# A nanobody at the edge of a β-sheet

An exposed β-strand poses two chemical problems at once. Its backbone offers hydrogen bonds only to a partner in the proper alignment, while the side chains around it mix greasy surfaces with polar groups that are costly to take out of water. Here the strand belongs to a regulatory protein from Bacillales, and the binder is a 113-residue nanobody.

Target sequence: MTTLKIGHGNIVIAHRVLTIEEAATETVRRIMRKEQDENRLVDGTAGHKTRSLIFMNSGHVVASAIRKKTLIRRLKEKRSGKNKDGNHVDSE

Starting nanobody: DVQLQASGGGSVQAGGSLRLSCVASQNLSSGYSLGWYRQVPGSQRERVALITDFLINYAGSVEGRFTISRDNAKNSIYLQMNNLKPEDSAVYYCRAERSREYWGQGTQVTVSS

The two are predicted to dock like this:
Amino acid sequence: MTTLKIGHGNIVIAHRVLTIEEAATETVRRIMRKEQDENRLVDGTAGHKTRSLIFMNSGHVVASAIRKKTLIRRLKEKRSGKNKDGNHVDSE
Amino acid sequence: DVQLQASGGGSVQAGGSLRLSCVASQNLSSGYSLGWYRQVPGSQRERVALITDFLINYAGSVEGRFTISRDNAKNSIYLQMNNLKPEDSAVYYCRAERSREYWGQGTQVTVSS
Repeated sequence: MTTLKIGHGNIVIAHRVLTIEEAATETVRRIMRKEQDENRLVDGTAGHKTRSLIFMNSGHVVASAIRKKTLIRRLKEKRSGKNKDGNHVDSE
Repeated sequence: DVQLQASGGGSVQAGGSLRLSCVASQNLSSGYSLGWYRQVPGSQRERVALITDFLINYAGSVEGRFTISRDNAKNSIYLQMNNLKPEDSAVYYCRAERSREYWGQGTQVTVSS
């Protein structure tokens, strides 16, 4: 199980992530309001400014105070080491 | 109705490990928010760890030392507690929530210096 740390003690399951978007546009703010109204927005910011939205295949959206670029870099770093180790786990 | 039975508490020296288990009376594989909470007498119950279908959360005081997990085939959730400290001493409760919330009866953890 590959995980992605998204700040403030929150961890998401990587294969359930559909996309990561910057929380910097009016369109994204409308999405956040809609998801909050339908109880599908999970606040992972601990009160800090939301910098990214993580869209889950469950239909939930997780808000993070960590920027999109940083979250993508963290996933790539895990894939660098994990491509080697992850393939070993899958290929058993 | 979901019934939760917590176990695995006990006494341990500081630096030691314990593994808590919580068994549910029915399947918890879809849509539940599952977690462990703890309470010291005279204080409010606090969240220790949470697991859903997509998210894991740890309180800052336990991050890196505790690991929540689940086994859907056994209707169980677990809390592996490593490098225990005296301040981790508390009654630990498991919780399951979807439309309603359900609590286990608690299991005592005592960590001595």

All structures and outcomes here are computed predictions, not assay measurements. Numbering runs sequentially along each chain and follows no antibody scheme.

The starting design, our first running best, approaches through CDR2. Its F54, I56 and Y58 pair backbone to backbone with target I13, I11 and G9, respectively. Binder N57 hydrogen-bonds to target G9 and N10, and the backbone of binder D53 to target R16. Mutations always refer to the binder.

## The CDR2 strand and its partner

The first variant combines L55G and I56V in CDR2, and the call is that predicted binding is far down. L55 only grazes the target, whereas I56 pairs with target I11 and rests against its side chain. The variant cannot be placed reliably, so its contacts are unknown. Glycine may loosen the strand while valine offers less surface. The starting design stays.

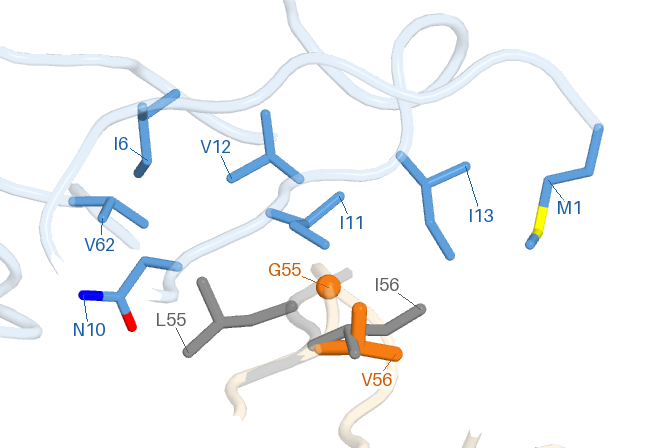
L55G and I56V overlaid on the earlier pose near target I6, I11 and V12, with old side chains gray, new ones orange and target residues blue. The close-ups each come from a single predicted structure, whose polar contacts are dashed; a bond that most other predictions lack is treated as absent in the text.

For I56W with the CDR3 mutation E97D, the computed verdict is stabilizing for binding. W56 keeps the backbone pairing, and its broad ring covers target I13 as well as I11. D97 brushes target N39, where E97 had no lasting contact. The pose shifts: binder F54 leaves target V42 and V62 for I13, R16 and S58, and binder D53 loses its bond to target R16. Wider nonpolar coverage plausibly helps, although neither mutation is isolated. Both enter the running best.

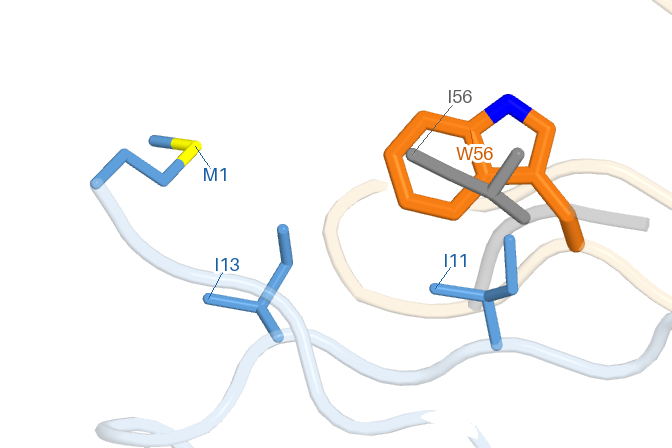
I56W beside target M1, I11 and I13.

Following F54I and L55H, the nanobody is predicted to bind far more weakly. In the running best, F54 lies among target I13, R16, M56, S58 and H60, and L55 sits against target V42 and V62. No dependable pose emerges for the variant. Isoleucine may lack the ring's reach, and polar histidine may suit two valines poorly. Neither is kept.

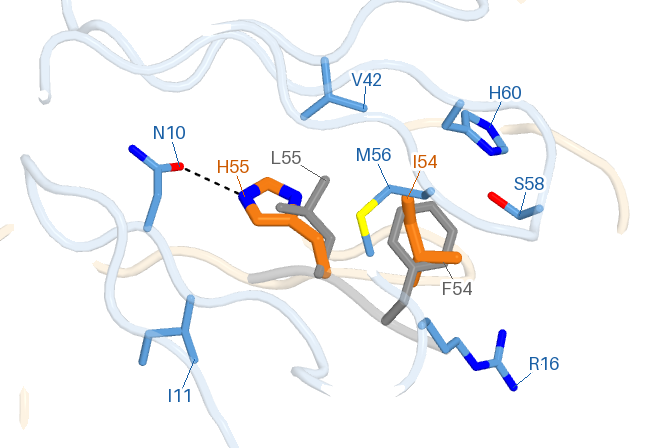
F54I and L55H among target R16, V42, M56 and H60.

The call for F54R with N57I is that modelled binding is sharply down, and the pair is dropped. Binder N57 touches target V42 and hydrogen-bonds to target N10 and the D43 backbone. An isoleucine side chain cannot make such bonds, and arginine at 54 would bring positive charge near target R16. With the variant's placement unresolved, both explanations remain inferences.

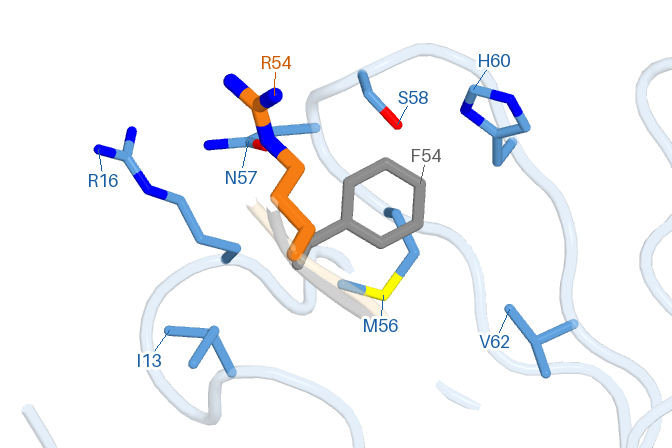
F54R with target I13, R16, M56 and S58.

For F54Q alone, the predicted verdict is stabilizing for binding. Q54 retains the backbone pairing with target I13 and still lies against target R16, M56 and S58. It gives up the ring's contacts with target I13 and H60 but adds hydrogen bonds to target N57 and S58. An amide, able to both donate and accept, appears to suit this polar loop better than a phenyl ring. Q54 joins the running best.

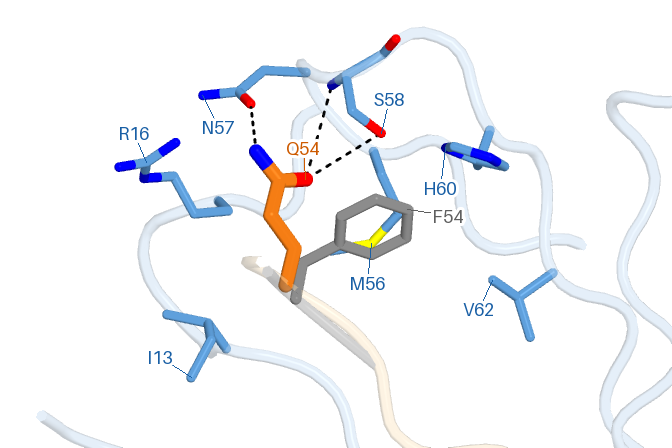
F54Q with target R16, M56, N57 and S58.

## The CDR2 flanks and the base of CDR3

Following Y58W in CDR2 and R95D in CDR3, expected binding is much weaker, and both are discarded. Y58 uses its backbone to bond to target N10, while R95 only skims target N39. These contacts do little to explain why the variant finds no clear pose. Added bulk or the reversed charge could be responsible.

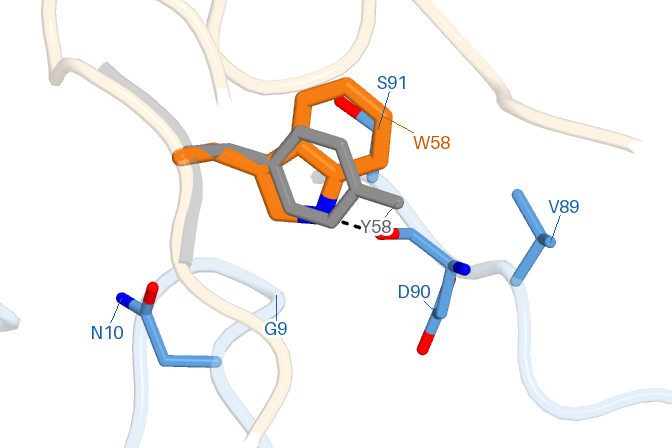
Y58W near target G9, N10 and V89.

With W56V and R95H, the computed call is that binding is far down. V56 preserves the backbone bond to target I11 but loses the side-chain contacts with target I11 and I13. H95 lacks even arginine's faint contact with target N39. Binder Q54 also parts from target M56, and binder L55 from target V62. Backbone pairing seems insufficient without nonpolar cover, though R95H may share the blame. The running best stands.

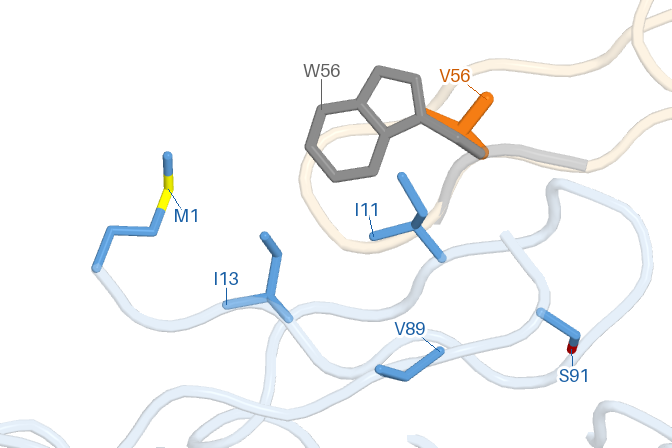
W56V beside target I11 and I13.

The verdict on L50F with R95N is strongly destabilizing for predicted binding, so neither is retained. L50, early in CDR2, leans on target V42, and R95 is at the fringe by target N39. The variant has no trustworthy pose. A rigid ring might crowd the space leucine fills, or arginine might support the binder's own loops.

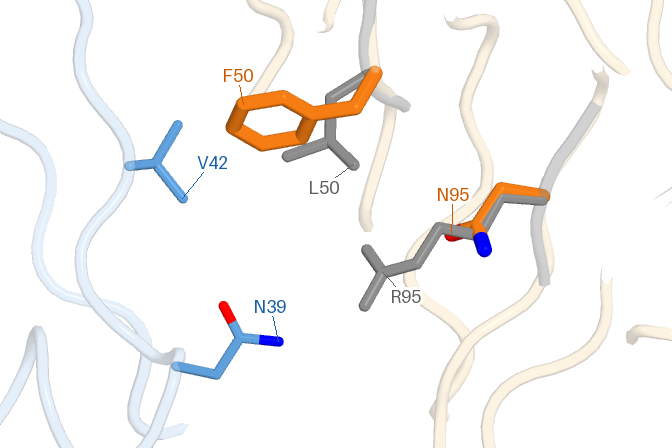
L50F and R95N overlaid on the earlier pose, with target N39 and V42.

## Around target H60

Following I51T and T52H in CDR2, the nanobody is expected to bind far more weakly. I51 has no persistent target contact, and T52 only brushes target H60, so lost contacts hardly explain the uncertain placement that results. An isoleucine here commonly faces a nanobody's core, which threonine might unsettle. Both mutations are left behind.

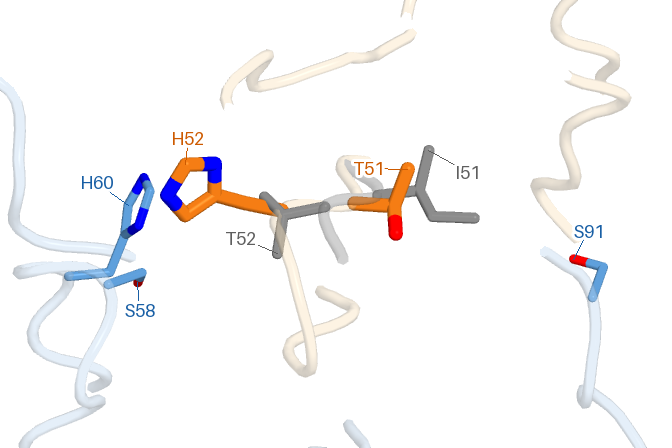
I51T and T52H overlaid on the earlier pose, near target S58 and H60.

For I51P with T52V, the call is that predicted binding is steeply down, again with no settled pose and nothing kept. Proline removes a backbone hydrogen-bond donor, and valine removes the hydroxyl from a residue near target H60. Since the original residues scarcely meet the target, their job may be to hold CDR2 in shape.

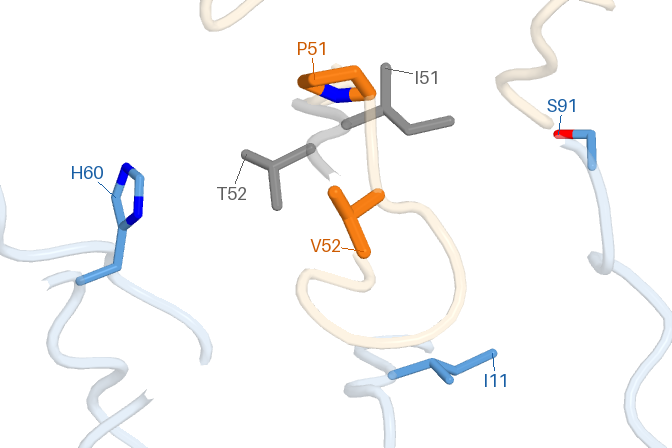
I51P and T52V overlaid on the earlier pose, near target I11 and H60.

The computed verdict on S33W in CDR1 with I51L is heavily destabilizing for binding. S33 hydrogen-bonds to target H60, and tryptophan would replace its small hydroxyl group with a bulky ring. Crowding is plausible, but there is no reliable structure to show it, and even the conservative I51L could disturb the fold. The running best is unchanged.

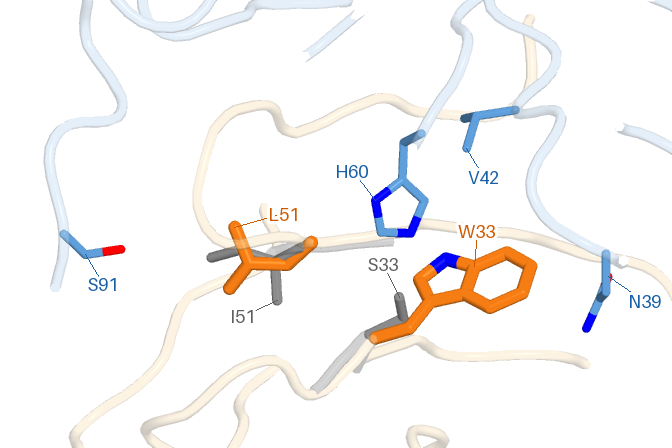
S33W and I51L overlaid on the earlier pose, with target N39, V42 and H60.

## The valine patch and its neighbours

Following L55F and D97T, the nanobody is predicted to bind about as strongly as before. L55 contacts target V42 and V62, and F55 extends that reach to target V12 and H60. T97 loses the slight touch on target N39, while binder framework residue R47 gains a hydrogen bond to the target D43 backbone. The extra contacts bring no clear advantage, and the pair is not adopted.

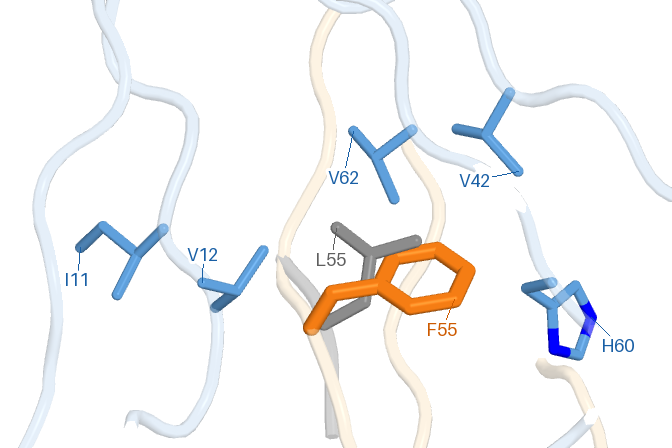
L55F among target V12, V42, H60 and V62.

The call for T52Y with L55I is that modelled binding is far down, so the running best holds. Tyrosine adds bulk where T52 just reaches target H60. Isoleucine branches closer to the backbone than leucine and may fit target V42 and V62 less well. The complex is too uncertain to separate these possibilities.

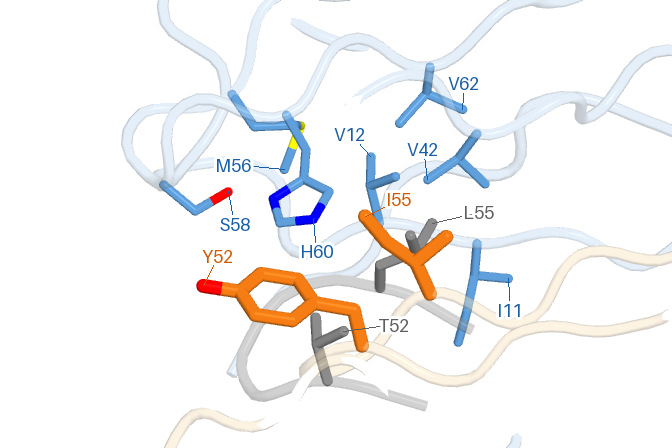
T52Y and L55I with target V42, S58, H60 and V62.

For Q54H with L55F, the predicted verdict is strongly destabilizing for binding, and the pair is set aside. No convincing pose remains. Because F55 sat against the target's valines when paired with T97, suspicion falls on histidine, whose rigid ring may not reproduce glutamine's hydrogen bonds to target N57 and S58.

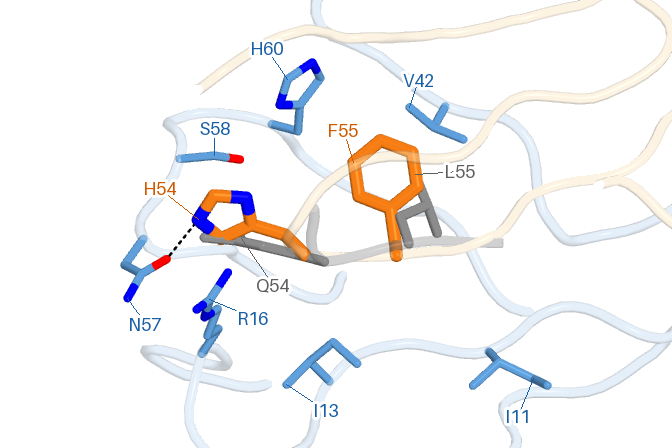
Q54H and L55F with target R16, V42, N57 and S58.

Following L55F alone, computed binding is weaker, and the running best keeps leucine. The ring again adds target V12 and H60 to the existing contacts with target V42 and V62, so the contacts do not explain the decline. Touching more residues need not mean fitting better. The comparison also suggests that D97T offset a cost in the earlier pair.

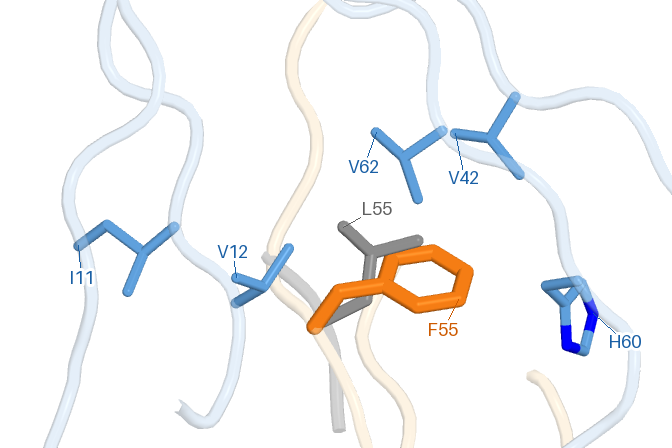
L55F beside target V12, V42, H60 and V62.

With S33K and Y58V, the call is that expected binding is far down, and neither goes forward. Lysine puts a long, charged chain where serine bonds to target H60. Valine could in principle keep the backbone bond from position 58 to target N10, but it removes the aromatic ring. Without a credible pose, neither change can be singled out.

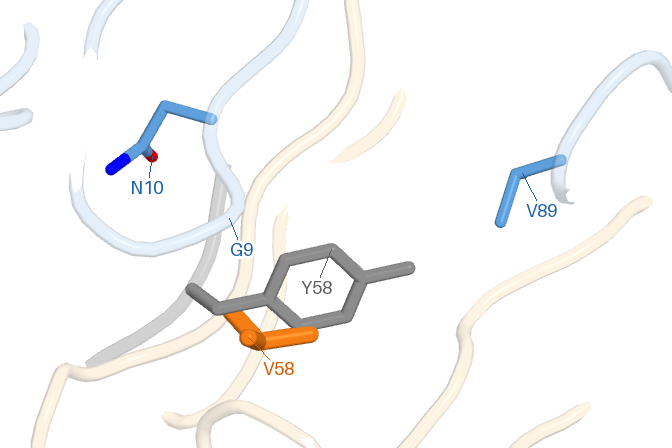
Y58V overlaid on the earlier pose, near target G9, N10 and V89.

## Across both faces of the paired strands

The verdict on Q54R with W56Q is severely destabilizing for modelled binding, and both are rejected. The variant's position is undetermined, but the old contacts suggest two mismatches. Arginine replaces a neutral amide beside positively charged target R16, and glutamine replaces the ring covering target I11 and I13 with a smaller, polar group.

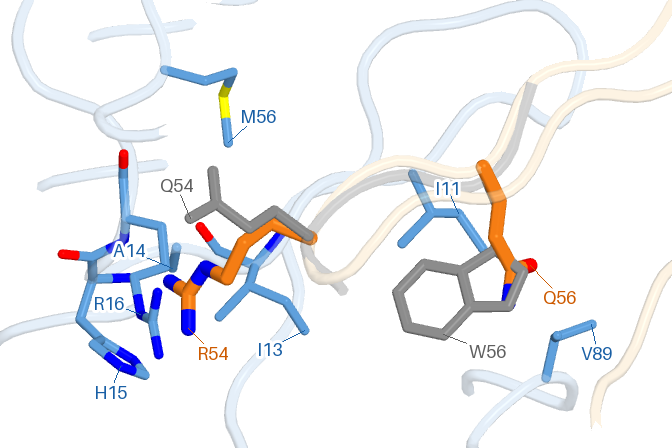
Q54R and W56Q with target I11, I13, R16 and M56.

Following Q54F and W56I, which restore the starting CDR2, the nanobody is predicted to bind far more weakly. Both positions keep their backbone pairing, but 54 loses its bonds to target N57 and S58, and 56 no longer reaches target I13. The pose shifts, and binder N57 and Y58 regain their bonds to target G9. Meanwhile, binder L50 leaves target V42, and binder L55 leaves target V42 and V62. D97 is still present, so it cannot sustain the gains alone. Q54 and W56 stay.

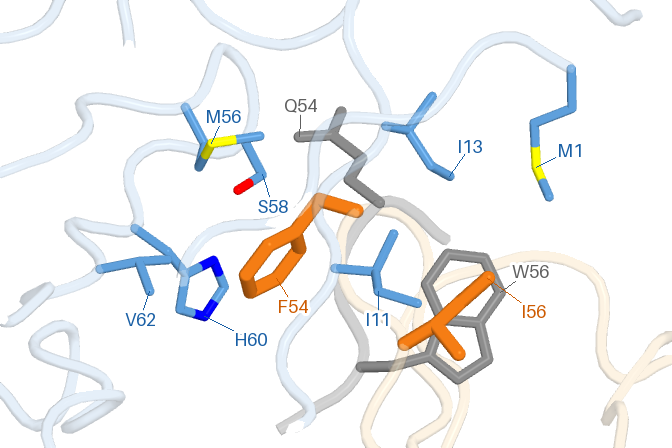
Q54F and W56I with target I11, I13, M56 and H60.

For S33L with L55F, the call is that predicted binding is up. F55 again spans target V12, V42, H60 and V62. L33 gives up serine's hydrogen bond and merely grazes target H60, while binder Q54 loses contact with target M56. Since L55F alone is unfavorable, S33L makes the difference in this setting, perhaps by freeing target H60 to accommodate the ring. S33L is untested by itself. Both mutations enter the running best.

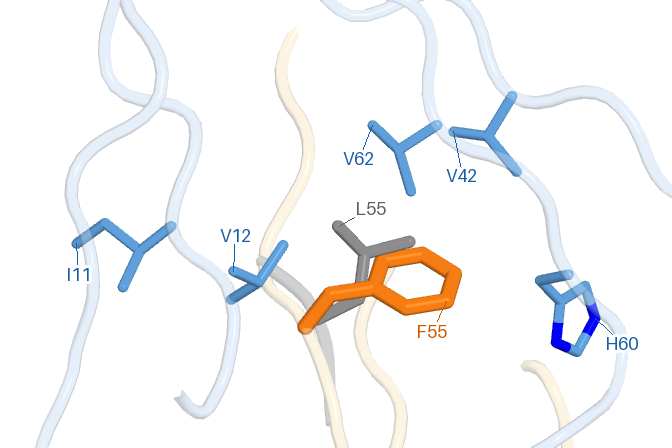
L55F with target V12, V42, H60 and V62.

## The interface as a whole

The best design overall carries S33L, F54Q, L55F, I56W and E97D. Its predicted binding is far better than that of the start, with moderate confidence in the modelled interface.

Final nanobody: DVQLQASGGGSVQAGGSLRLSCVASQNLSSGYLLGWYRQVPGSQRERVALITDQFWNYAGSVEGRFTISRDNAKNSIYLQMNNLKPEDSAVYYCRADRSREYWGQGTQVTVSS

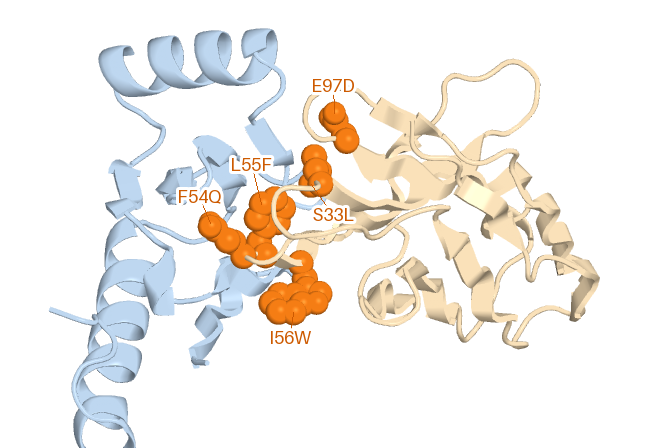
The final complex, with the target pale blue, the binder pale orange and side chains that differ from the start as orange spheres.

The predictions favor a CDR2 strand whose positions 54 and 56 pair with the backbone of target I13 and I11. At 54 they favor a neutral amide that bonds to target N57 and S58, and at 56 a broad aromatic ring over the two target isoleucines. Position 55 suits a hydrophobic side chain against the target's valines, with phenylalanine improving on leucine only alongside L33 among these variants.

Around this core, binder L50 meets target V42, binder N57 bonds to target N10 and D43, and binder Y58 contacts target G9 and N10. Framework residues R47 and E63 add hydrogen bonds to target D43 and H8, respectively.

The predictions disfavor variants with arginine or histidine at 54, small or polar side chains at 55 or 56, or isoleucine at 57. The same goes for tryptophan or lysine at 33 and the replacements tried at 50 to 52, 58 and 95. These warnings all come from paired mutations, so they apply more firmly to the combinations than to any single residue.